# Side-chain replacements in a minibinder against FliS

The target is the flagellar export chaperone FliS from Microbacteriaceae.

Target sequence: MPTAAQTYRDNAILSASPSRLLTMLYDRLLLDLNTAKDALDAGDLAVADYRLTHAVDILSALAGSLRLDVWNAAESLLGLYIYVSNALIHCRVTRDVTLVIEAVALLEPLRQAWHQAADSLSAGTSWEVDAADDNSEVVAIA

Starting minibinder: DDEEDLEEFRRLWRALFEALEERFEDVDLEDLPEEARRLIRAALEFFREGVEAAEDIKDPESFGERYREFIERFAEEARKLLRR

Predicted structure:
Amino acid sequence: MPTAAQTYRDNAILSASPSRLLTMLYDRLLLDLNTAKDALDAGDLAVADYRLTHAVDILSALAGSLRLDVWNAAESLLGLYIYVSNALIHCRVTRDVTLVIEAVALLEPLRQAWHQAADSLSAGTSWEVDAADDNSEVVAIA
Amino acid sequence: DDEEDLEEFRRLWRALFEALEERFEDVDLEDLPEEARRLIRAALEFFREGVEAAEDIKDPESFGERYREFIERFAEEARKLLRR
Repeated sequence: MPTAAQTYRDNAILSASPSRLLTMLYDRLLLDLNTAKDALDAGDLAVADYRLTHAVDILSALAGSLRLDVWNAAESLLGLYIYVSNALIHCRVTRDVTLVIEAVALLEPLRQAWHQAADSLSAGTSWEVDAADDNSEVVAIA
Repeated sequence: DDEEDLEEFRRLWRALFEALEERFEDVDLEDLPEEARRLIRAALEFFREGVEAAEDIKDPESFGERYREFIERFAEEARKLLRR
């Protein structure tokens, strides 16, 4: 049985726009990586392995989405996602936390850039929203 | 509306490229391995080329079909991963 908190989270995920889902996915990716780093430092290999695996699954989904682009020039970013995925897979074997640190350094600028881009689109497509009352029925233009 | 979706897609790519260019200018690339530095430069080129490619799309209907299909598949996979 889902809790009230789980229901709130599930509803937010279900209602999120594609750009919001992308930023949420990047946020989770960096959370997984930082959690894995802390777990490796603490010797908690089970947590590290779970978080690294989930991060690789997120990278696989991002890489898969590049194969669906509307033009030919996807290979360069795909290479970055594959490079990071391989580093995390090797980290599960070697326990070399520097591989996770490198992954964070490469991905954090992307996370921040996606947030900035998503914010820019909301500002450009948002109708004027007055937060003075509870009526927030203004629909963002997709 | 396919034309609105295409214009949103173009705006997304331009905003993303500009944000990425700015943020990677601040990264100390000397702290990264040579292969990682090469991949960052390639990624910036990919996003720069993406801006031009999006501007060059001429058939909004064909784009719109592929874009909506992509959005549905991406959203489904993202939701699954966010719940885990």

All structures and binding changes described here come from computational prediction, and none from measurement.

## I to A at position 57, R to A at position 66

The working design, meaning the best so far, is initially the starting sequence. Its loop residue I57 has no lasting target contact, and R66 in helix 3 only grazes target V70. Our model suggests that replacing both with alanine greatly hinders recognition, so neither is kept. A57 stays clear of the target and A66 merely brushes target R67, leaving the loss unexplained by contacts.

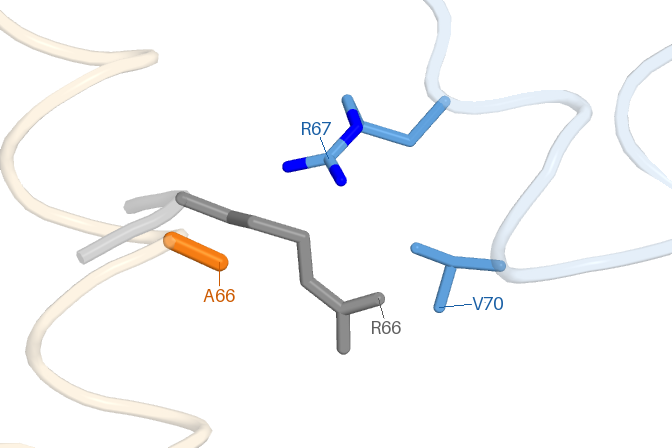
R to A at binder position 66 near target R67 and V70, with the old side chain gray, the new one orange and target residues blue. Here and below, any dashes link polar atoms that lie close in one sampled model; the text goes by what most predictions agree on, which may be fewer bonds.

## L to H at position 20, R to Y at position 66

Binder L20, in helix 1, rests on target L110 and A113, while R66 skims target V70. Checked in silico, this pair looks like a downgrade and is dropped. H20 keeps the same partners and Y66 hydrogen-bonds to target R67, but binder L16 and F47 lose nonpolar contacts. Polar histidine may suit this hydrophobic patch poorly.

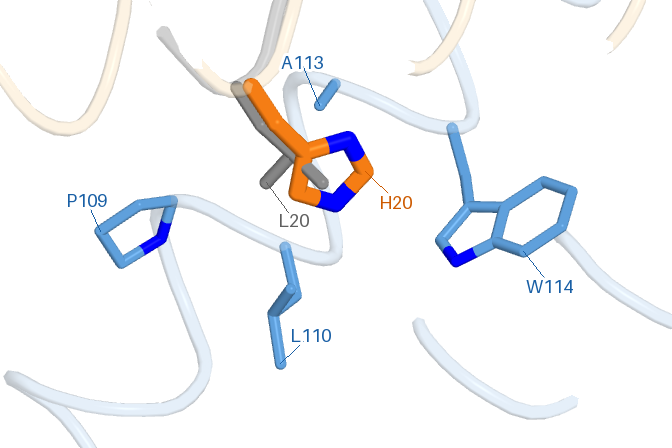
L to H at binder position 20, with target P109, L110, A113 and W114.

## G to P at position 50, I to M at position 71

Binder G50, in helix 2, lightly touches target W71, and I71 in helix 3 meets target P18. One would expect this variant to bind far more weakly than the working design, which stands. M71 still reaches P18, whereas P50 has no steady partner and binder F46 leaves target L77. Proline lacks a backbone amide hydrogen and may distort the helix.

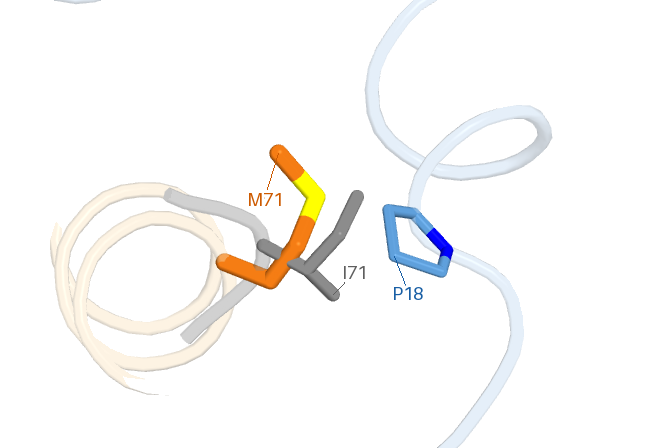
I to M at binder position 71, beside target P18.

## F to L at position 46, I to V at position 57

Binder F46, in helix 2, covers target L66, A73, A74 and L77, while I57 makes no regular contact. According to the structural model, these replacements decrease binding, and both are discarded. L46 reaches only target S76, and V57 remains uninvolved. Leucine probably cannot span the nonpolar surface that the ring covers.

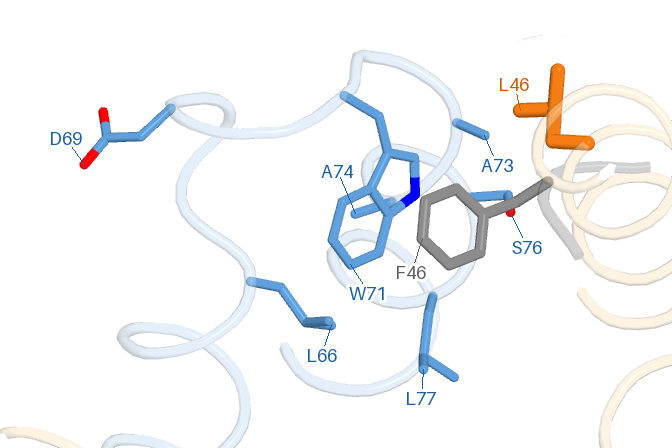
F to L at binder position 46, with target L66, A73, A74, S76 and L77.

## R to M at position 23, L to Q at position 39

Binder R23, in helix 1, hydrogen-bonds to target Q112 and Q116, and L39 in helix 2 lies against target G79, L80 and Y83. With both replaced, binding is expected to stay roughly level, so the working design is unchanged. M23 trades the hydrogen bonds for packing against P109 and Q112. Q39 retains leucine's partners and adds a hydrogen bond to the L80 backbone. Both sites seem tolerant, although opposing effects could cancel.

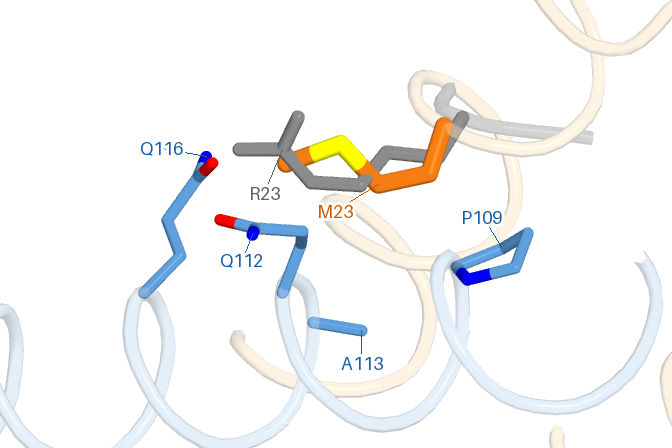
R to M at binder position 23, with target P109, Q112, A113 and Q116.

## A to R at position 36, F to V at position 74

Binder A36, in helix 2, sits against target Y83 and L106, and F74 in helix 3 against target L22 and L25. Predicted affinity turns out lower, and the pair is set aside. V74 keeps only L22. R36 hydrogen-bonds to Y83 and forms a salt bridge with target E102, but loses L106, while binder P33, E35 and L39 also shed contacts. Arginine's bulk may disturb the close fit of its neighbours.

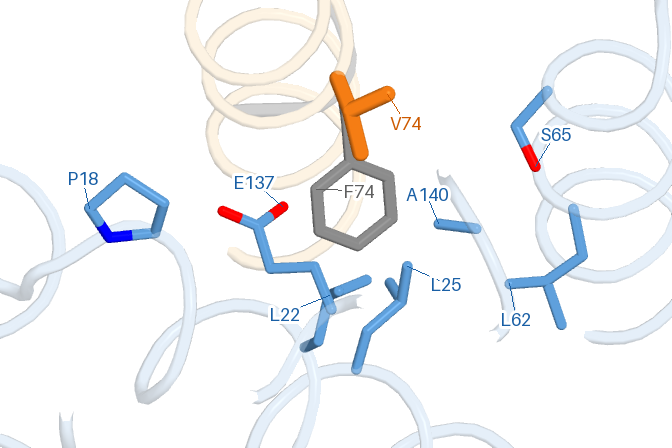
F to V at binder position 74, with target P18, L22, L25, L62 and S65.

## L to N at position 16, R to K at position 73

Binder L16, in helix 1, nestles against target A113, W114 and A117, while R73 in helix 3 just reaches target L68. Our model suggests that these replacements hinder recognition, so neither is retained. N16 loses A117, and K73 has no stable partner. Burying an amide against nonpolar residues is a likely cost.

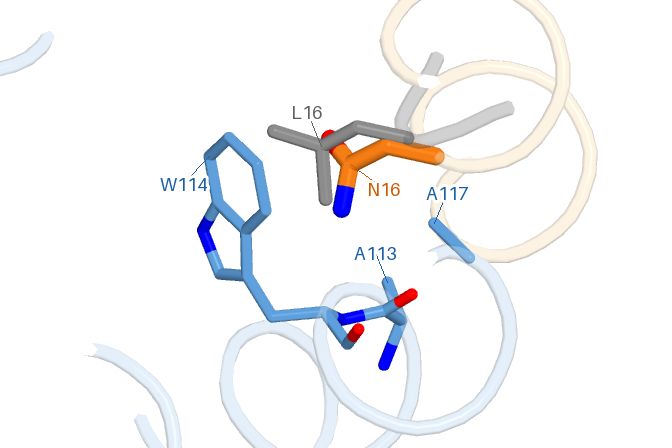
L to N at binder position 16, with target A113, W114 and A117.

## V to M at position 27, L to K at position 82

Binder loop residue V27 grazes target P109. L82, in helix 3, fits among target I13, M24, L25 and R28, and makes a backbone hydrogen bond with R28. In silico, the variant looks like a step down and is not adopted. M27 settles against P109, and K82 forms a salt bridge with target D10 but keeps only I13 of its former partners. The ion pair probably cannot repay the vacated hydrophobic pocket.

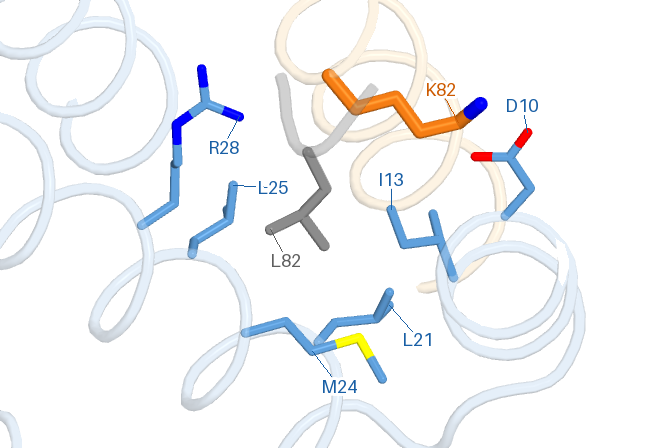
L to K at binder position 82, with target D10, I13, M24, L25 and R28.

## R to A at position 73, L to Y at position 81

Binder R73 brushes target L68. L81, in helix 3, contacts target L25, D57 and I58, with a backbone hydrogen bond to target H54. One would expect this variant to bind about as tightly as the working design, which remains in place. A73 has no steady contact, while Y81 preserves the hydrogen bond and lies against D57 and target A61. The ring apparently finds an adequate alternative surface.

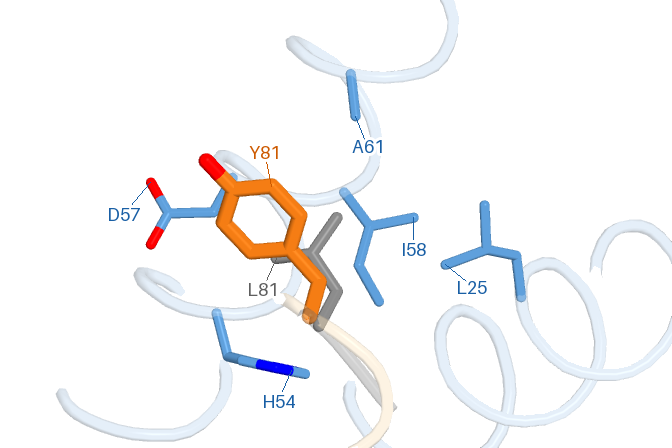
L to Y at binder position 81, with target L25, H54, D57, I58 and A61.

## L to E at position 32, F to T at position 63

Binder loop residue L32 skims target A105 and L106, and F63 in helix 3 has no persistent target contact. According to the structural model, the pair sharply decreases binding, and it is rejected. No reliable complex emerges. These hydrophobic residues may support the binder's own fold, which polar replacements could weaken.

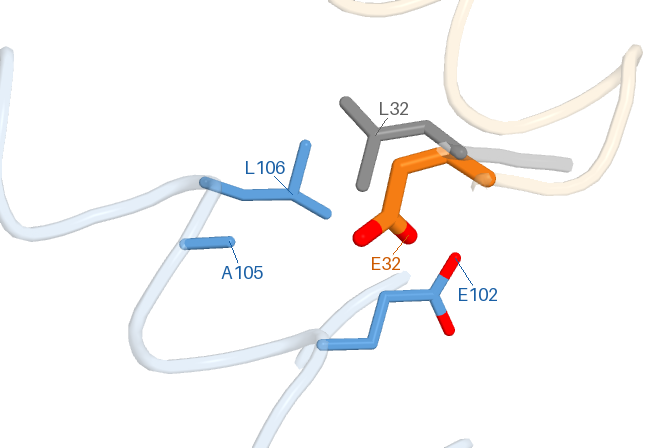
L to E at binder position 32, with target E102, A105 and L106.

## L to D at position 12, L to A at position 82

Binder L12, in helix 1, leans on target L121, and L82 fills the pocket beside target M24 and L25. Binding is expected to fall far below that of the working design, which is retained. The binder cannot be placed with confidence. Plausibly, aspartate brings charge to a nonpolar contact while alanine leaves the pocket largely empty.

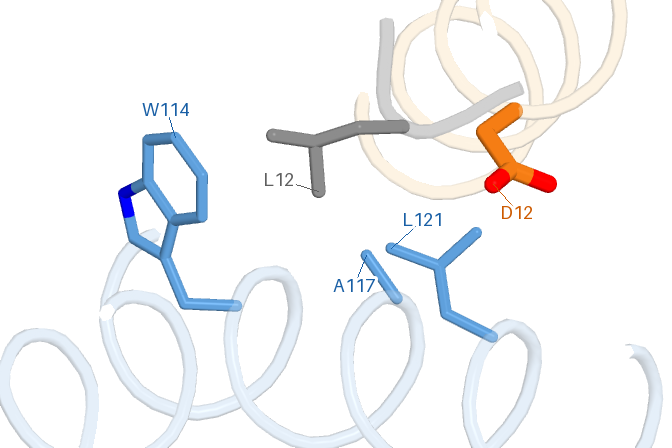
L to D at binder position 12, laid onto the working design's pose, with target W114, A117 and L121.

## L to P at position 16, L to F at position 82

Binder L16 contacts target A113, W114 and A117, and L82 contacts target I13, M24, L25 and R28. Predicted affinity comes out much lower, and neither replacement survives. The modelled arrangement is too uncertain to read contacts from. Proline could break helix 1 and phenylalanine could overfill the pocket, but their effects cannot be separated.

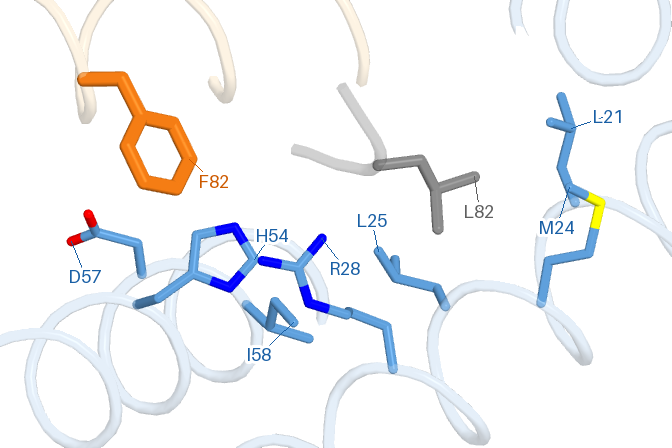
L to F at binder position 82, laid onto the working design's pose, with target L21, M24, L25 and R28.

## A to M at position 43, F to E at position 63

Binder A43, in helix 2, makes slight contact with target S76, L77 and L80, while F63 has no steady target partner. Our model suggests that this pair impairs recognition, so it is left behind. M43 reaches target L77 and L110, but binder F46 loses L77. E63 grazes target V70, and binder R66 approaches the like-charged target R67. Crowding by methionine, charge repulsion or a weakened binder core could each contribute.

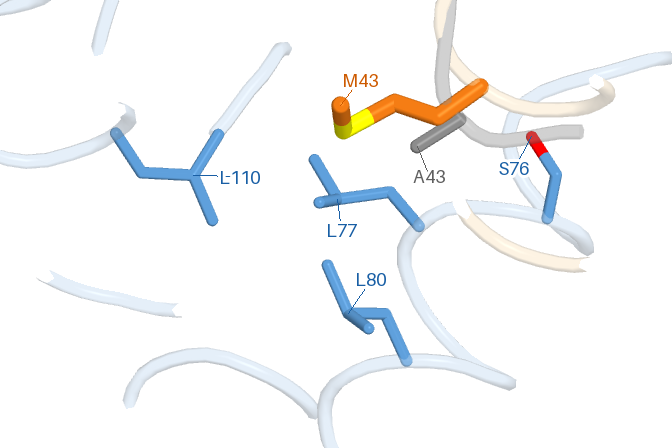
A to M at binder position 43, with target S76, L77, L80 and L110.

## A to F at position 36, L to I at position 81

Binder A36 adjoins target Y83 and L106, and L81 adjoins target L25, D57 and I58. Checked computationally, the variant looks like a downgrade and goes no further. I81 keeps most of its contacts, but F36 abandons Y83 and L106 for target E102. As with arginine at position 36, binder L39 loses target G79, suggesting that there is little room here.

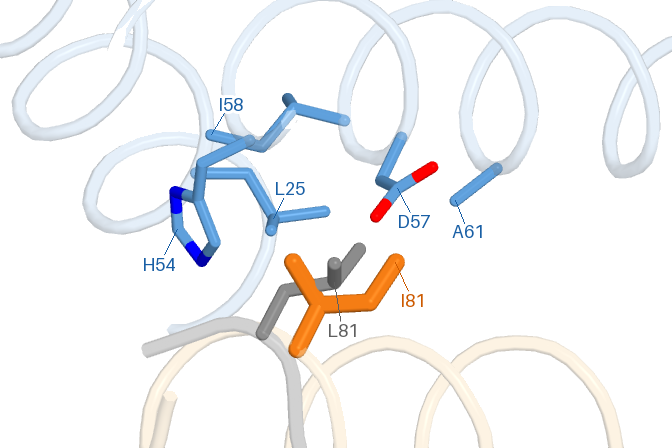
L to I at binder position 81, with target L25, H54, D57 and I58.

## F to Y at position 24, A to V at position 43

Binder F24, in helix 1, rests on target P109, and A43 only just meets target S76, L77 and L80. One would expect this variant to bind more tightly, and it becomes the working design. Y24 keeps P109 and adds a hydrogen bond to the backbone of target L106, while V43 fits against L77 and L80. The target's C-terminal tail also makes new contacts. Both modest enlargements plausibly improve the fit without crowding, though neither is tested alone.

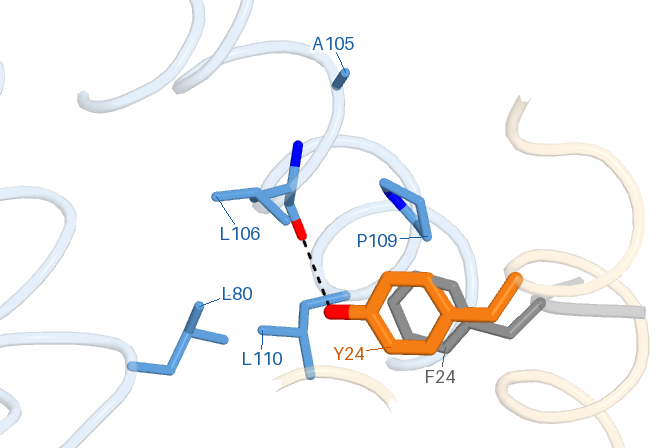
F to Y at binder position 24, with target A105, L106, P109 and L110.

## L to Y at position 12, F to V at position 74

Binder L12 now contacts target A117, L121, S136 and E137, while F74 contacts target L22, L25, V138 and I141. According to the structural model, these replacements increase binding, and both join the working design. Y12 keeps A117 and L121 and meets target W127, as do binder D5 and F9. V74 sits against target L22 and L62, and the tail contacts recede. Aromatic packing around W127 may explain the gain. Since V74 also appears in a variant predicted to be weaker, its own contribution is uncertain.

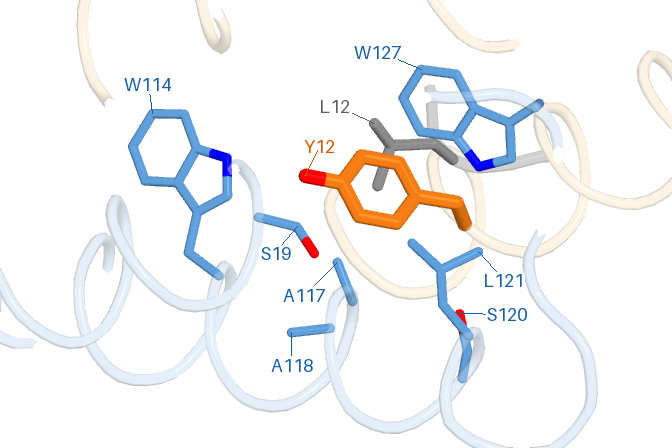
L to Y at binder position 12, with target W114, A117, L121 and W127.

## L to A at position 20, F to E at position 46

Binder L20 lies across target P109, L110 and A113, and F46 now covers target W71, A73 and A74. Binding is expected to decrease relative to the working design, which stays. The binder shifts, A20 scarcely reaches A113, and binder D5 and F9 lose target W127. E46 leaves W71 and hydrogen-bonds to target S76 and the E75 backbone. These bonds probably fail to offset the lost nonpolar packing.

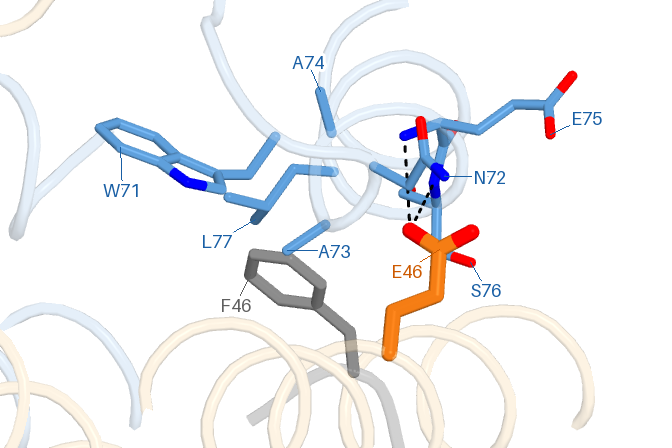
F to E at binder position 46, with target W71, A73, A74, E75 and S76.

## F to E at position 46, I to V at position 71

Binder F46 lies over target W71, A73 and A74, while I71 touches target P18 and L22. Predicted affinity proves far lower, and the pair is discarded. E46 again leaves W71, V71 loses L22, and binder F9 and Y12 part from target W127. Both E46 variants fare poorly, and the steeper fall here suggests that isoleucine's extra carbon at position 71 matters.

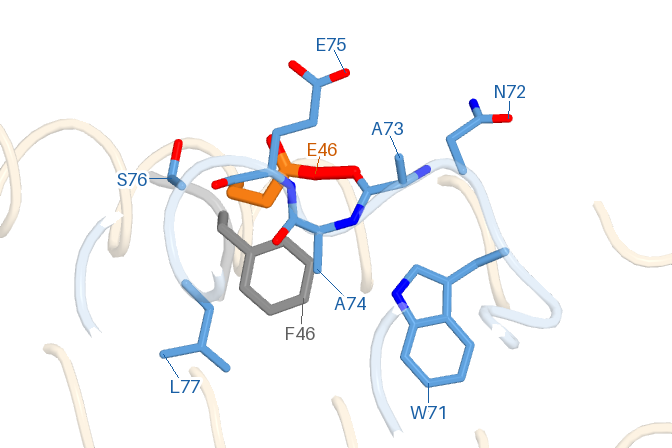
F to E at binder position 46, among target W71, N72, A73, E75, S76 and L77.

## The resulting design

The best design carries L to Y at position 12, F to Y at position 24, A to V at position 43 and F to V at position 74. It is predicted to bind far better than the starting sequence, with a confidently modelled interface.

Final minibinder: DDEEDLEEFRRYWRALFEALEERYEDVDLEDLPEEARRLIRAVLEFFREGVEAAEDIKDPESFGERYREFIERVAEEARKLLRR

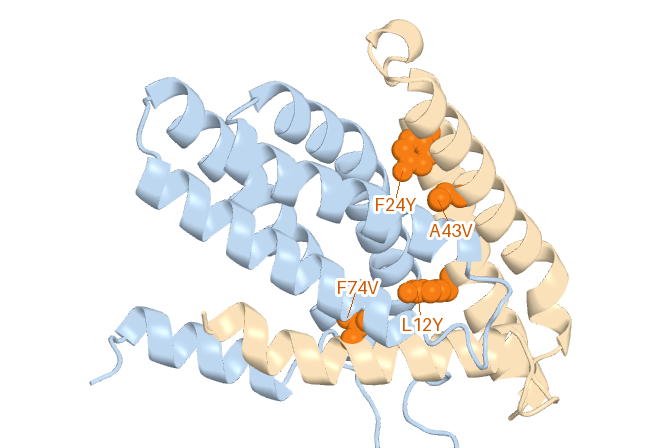
The whole final complex, with the target pale blue, the binder pale orange and side chains that differ from the start as orange spheres.

## What the predictions favor

The predictions favor a largely hydrophobic interface spread over all three binder helices, although paired replacements make each positional preference an inference. In helix 1, they favor tyrosine at position 12 beside target W127, leucines at 16 and 20 against the target surface from L110 to A117, and tyrosine at 24 bonding to the target's L106 backbone.

Helix 2 appears to need a small residue at position 36, a compact nonpolar one such as valine at 43, and an aromatic ring at 46 beside target W71. In helix 3, isoleucine at 71 and leucine at 82 are preferred, the latter filling the pocket at target M24 and L25, and valine at 74 is compatible with the best fit. Binder positions 23, 39, 73 and 81 seem more permissive.

The predictions argue against proline within helices, bulk at position 36, and trading nonpolar packing for a salt bridge or hydrogen bond. They also caution against replacing hydrophobic binder residues such as L32 and F63 merely because they initially make little contact with the target.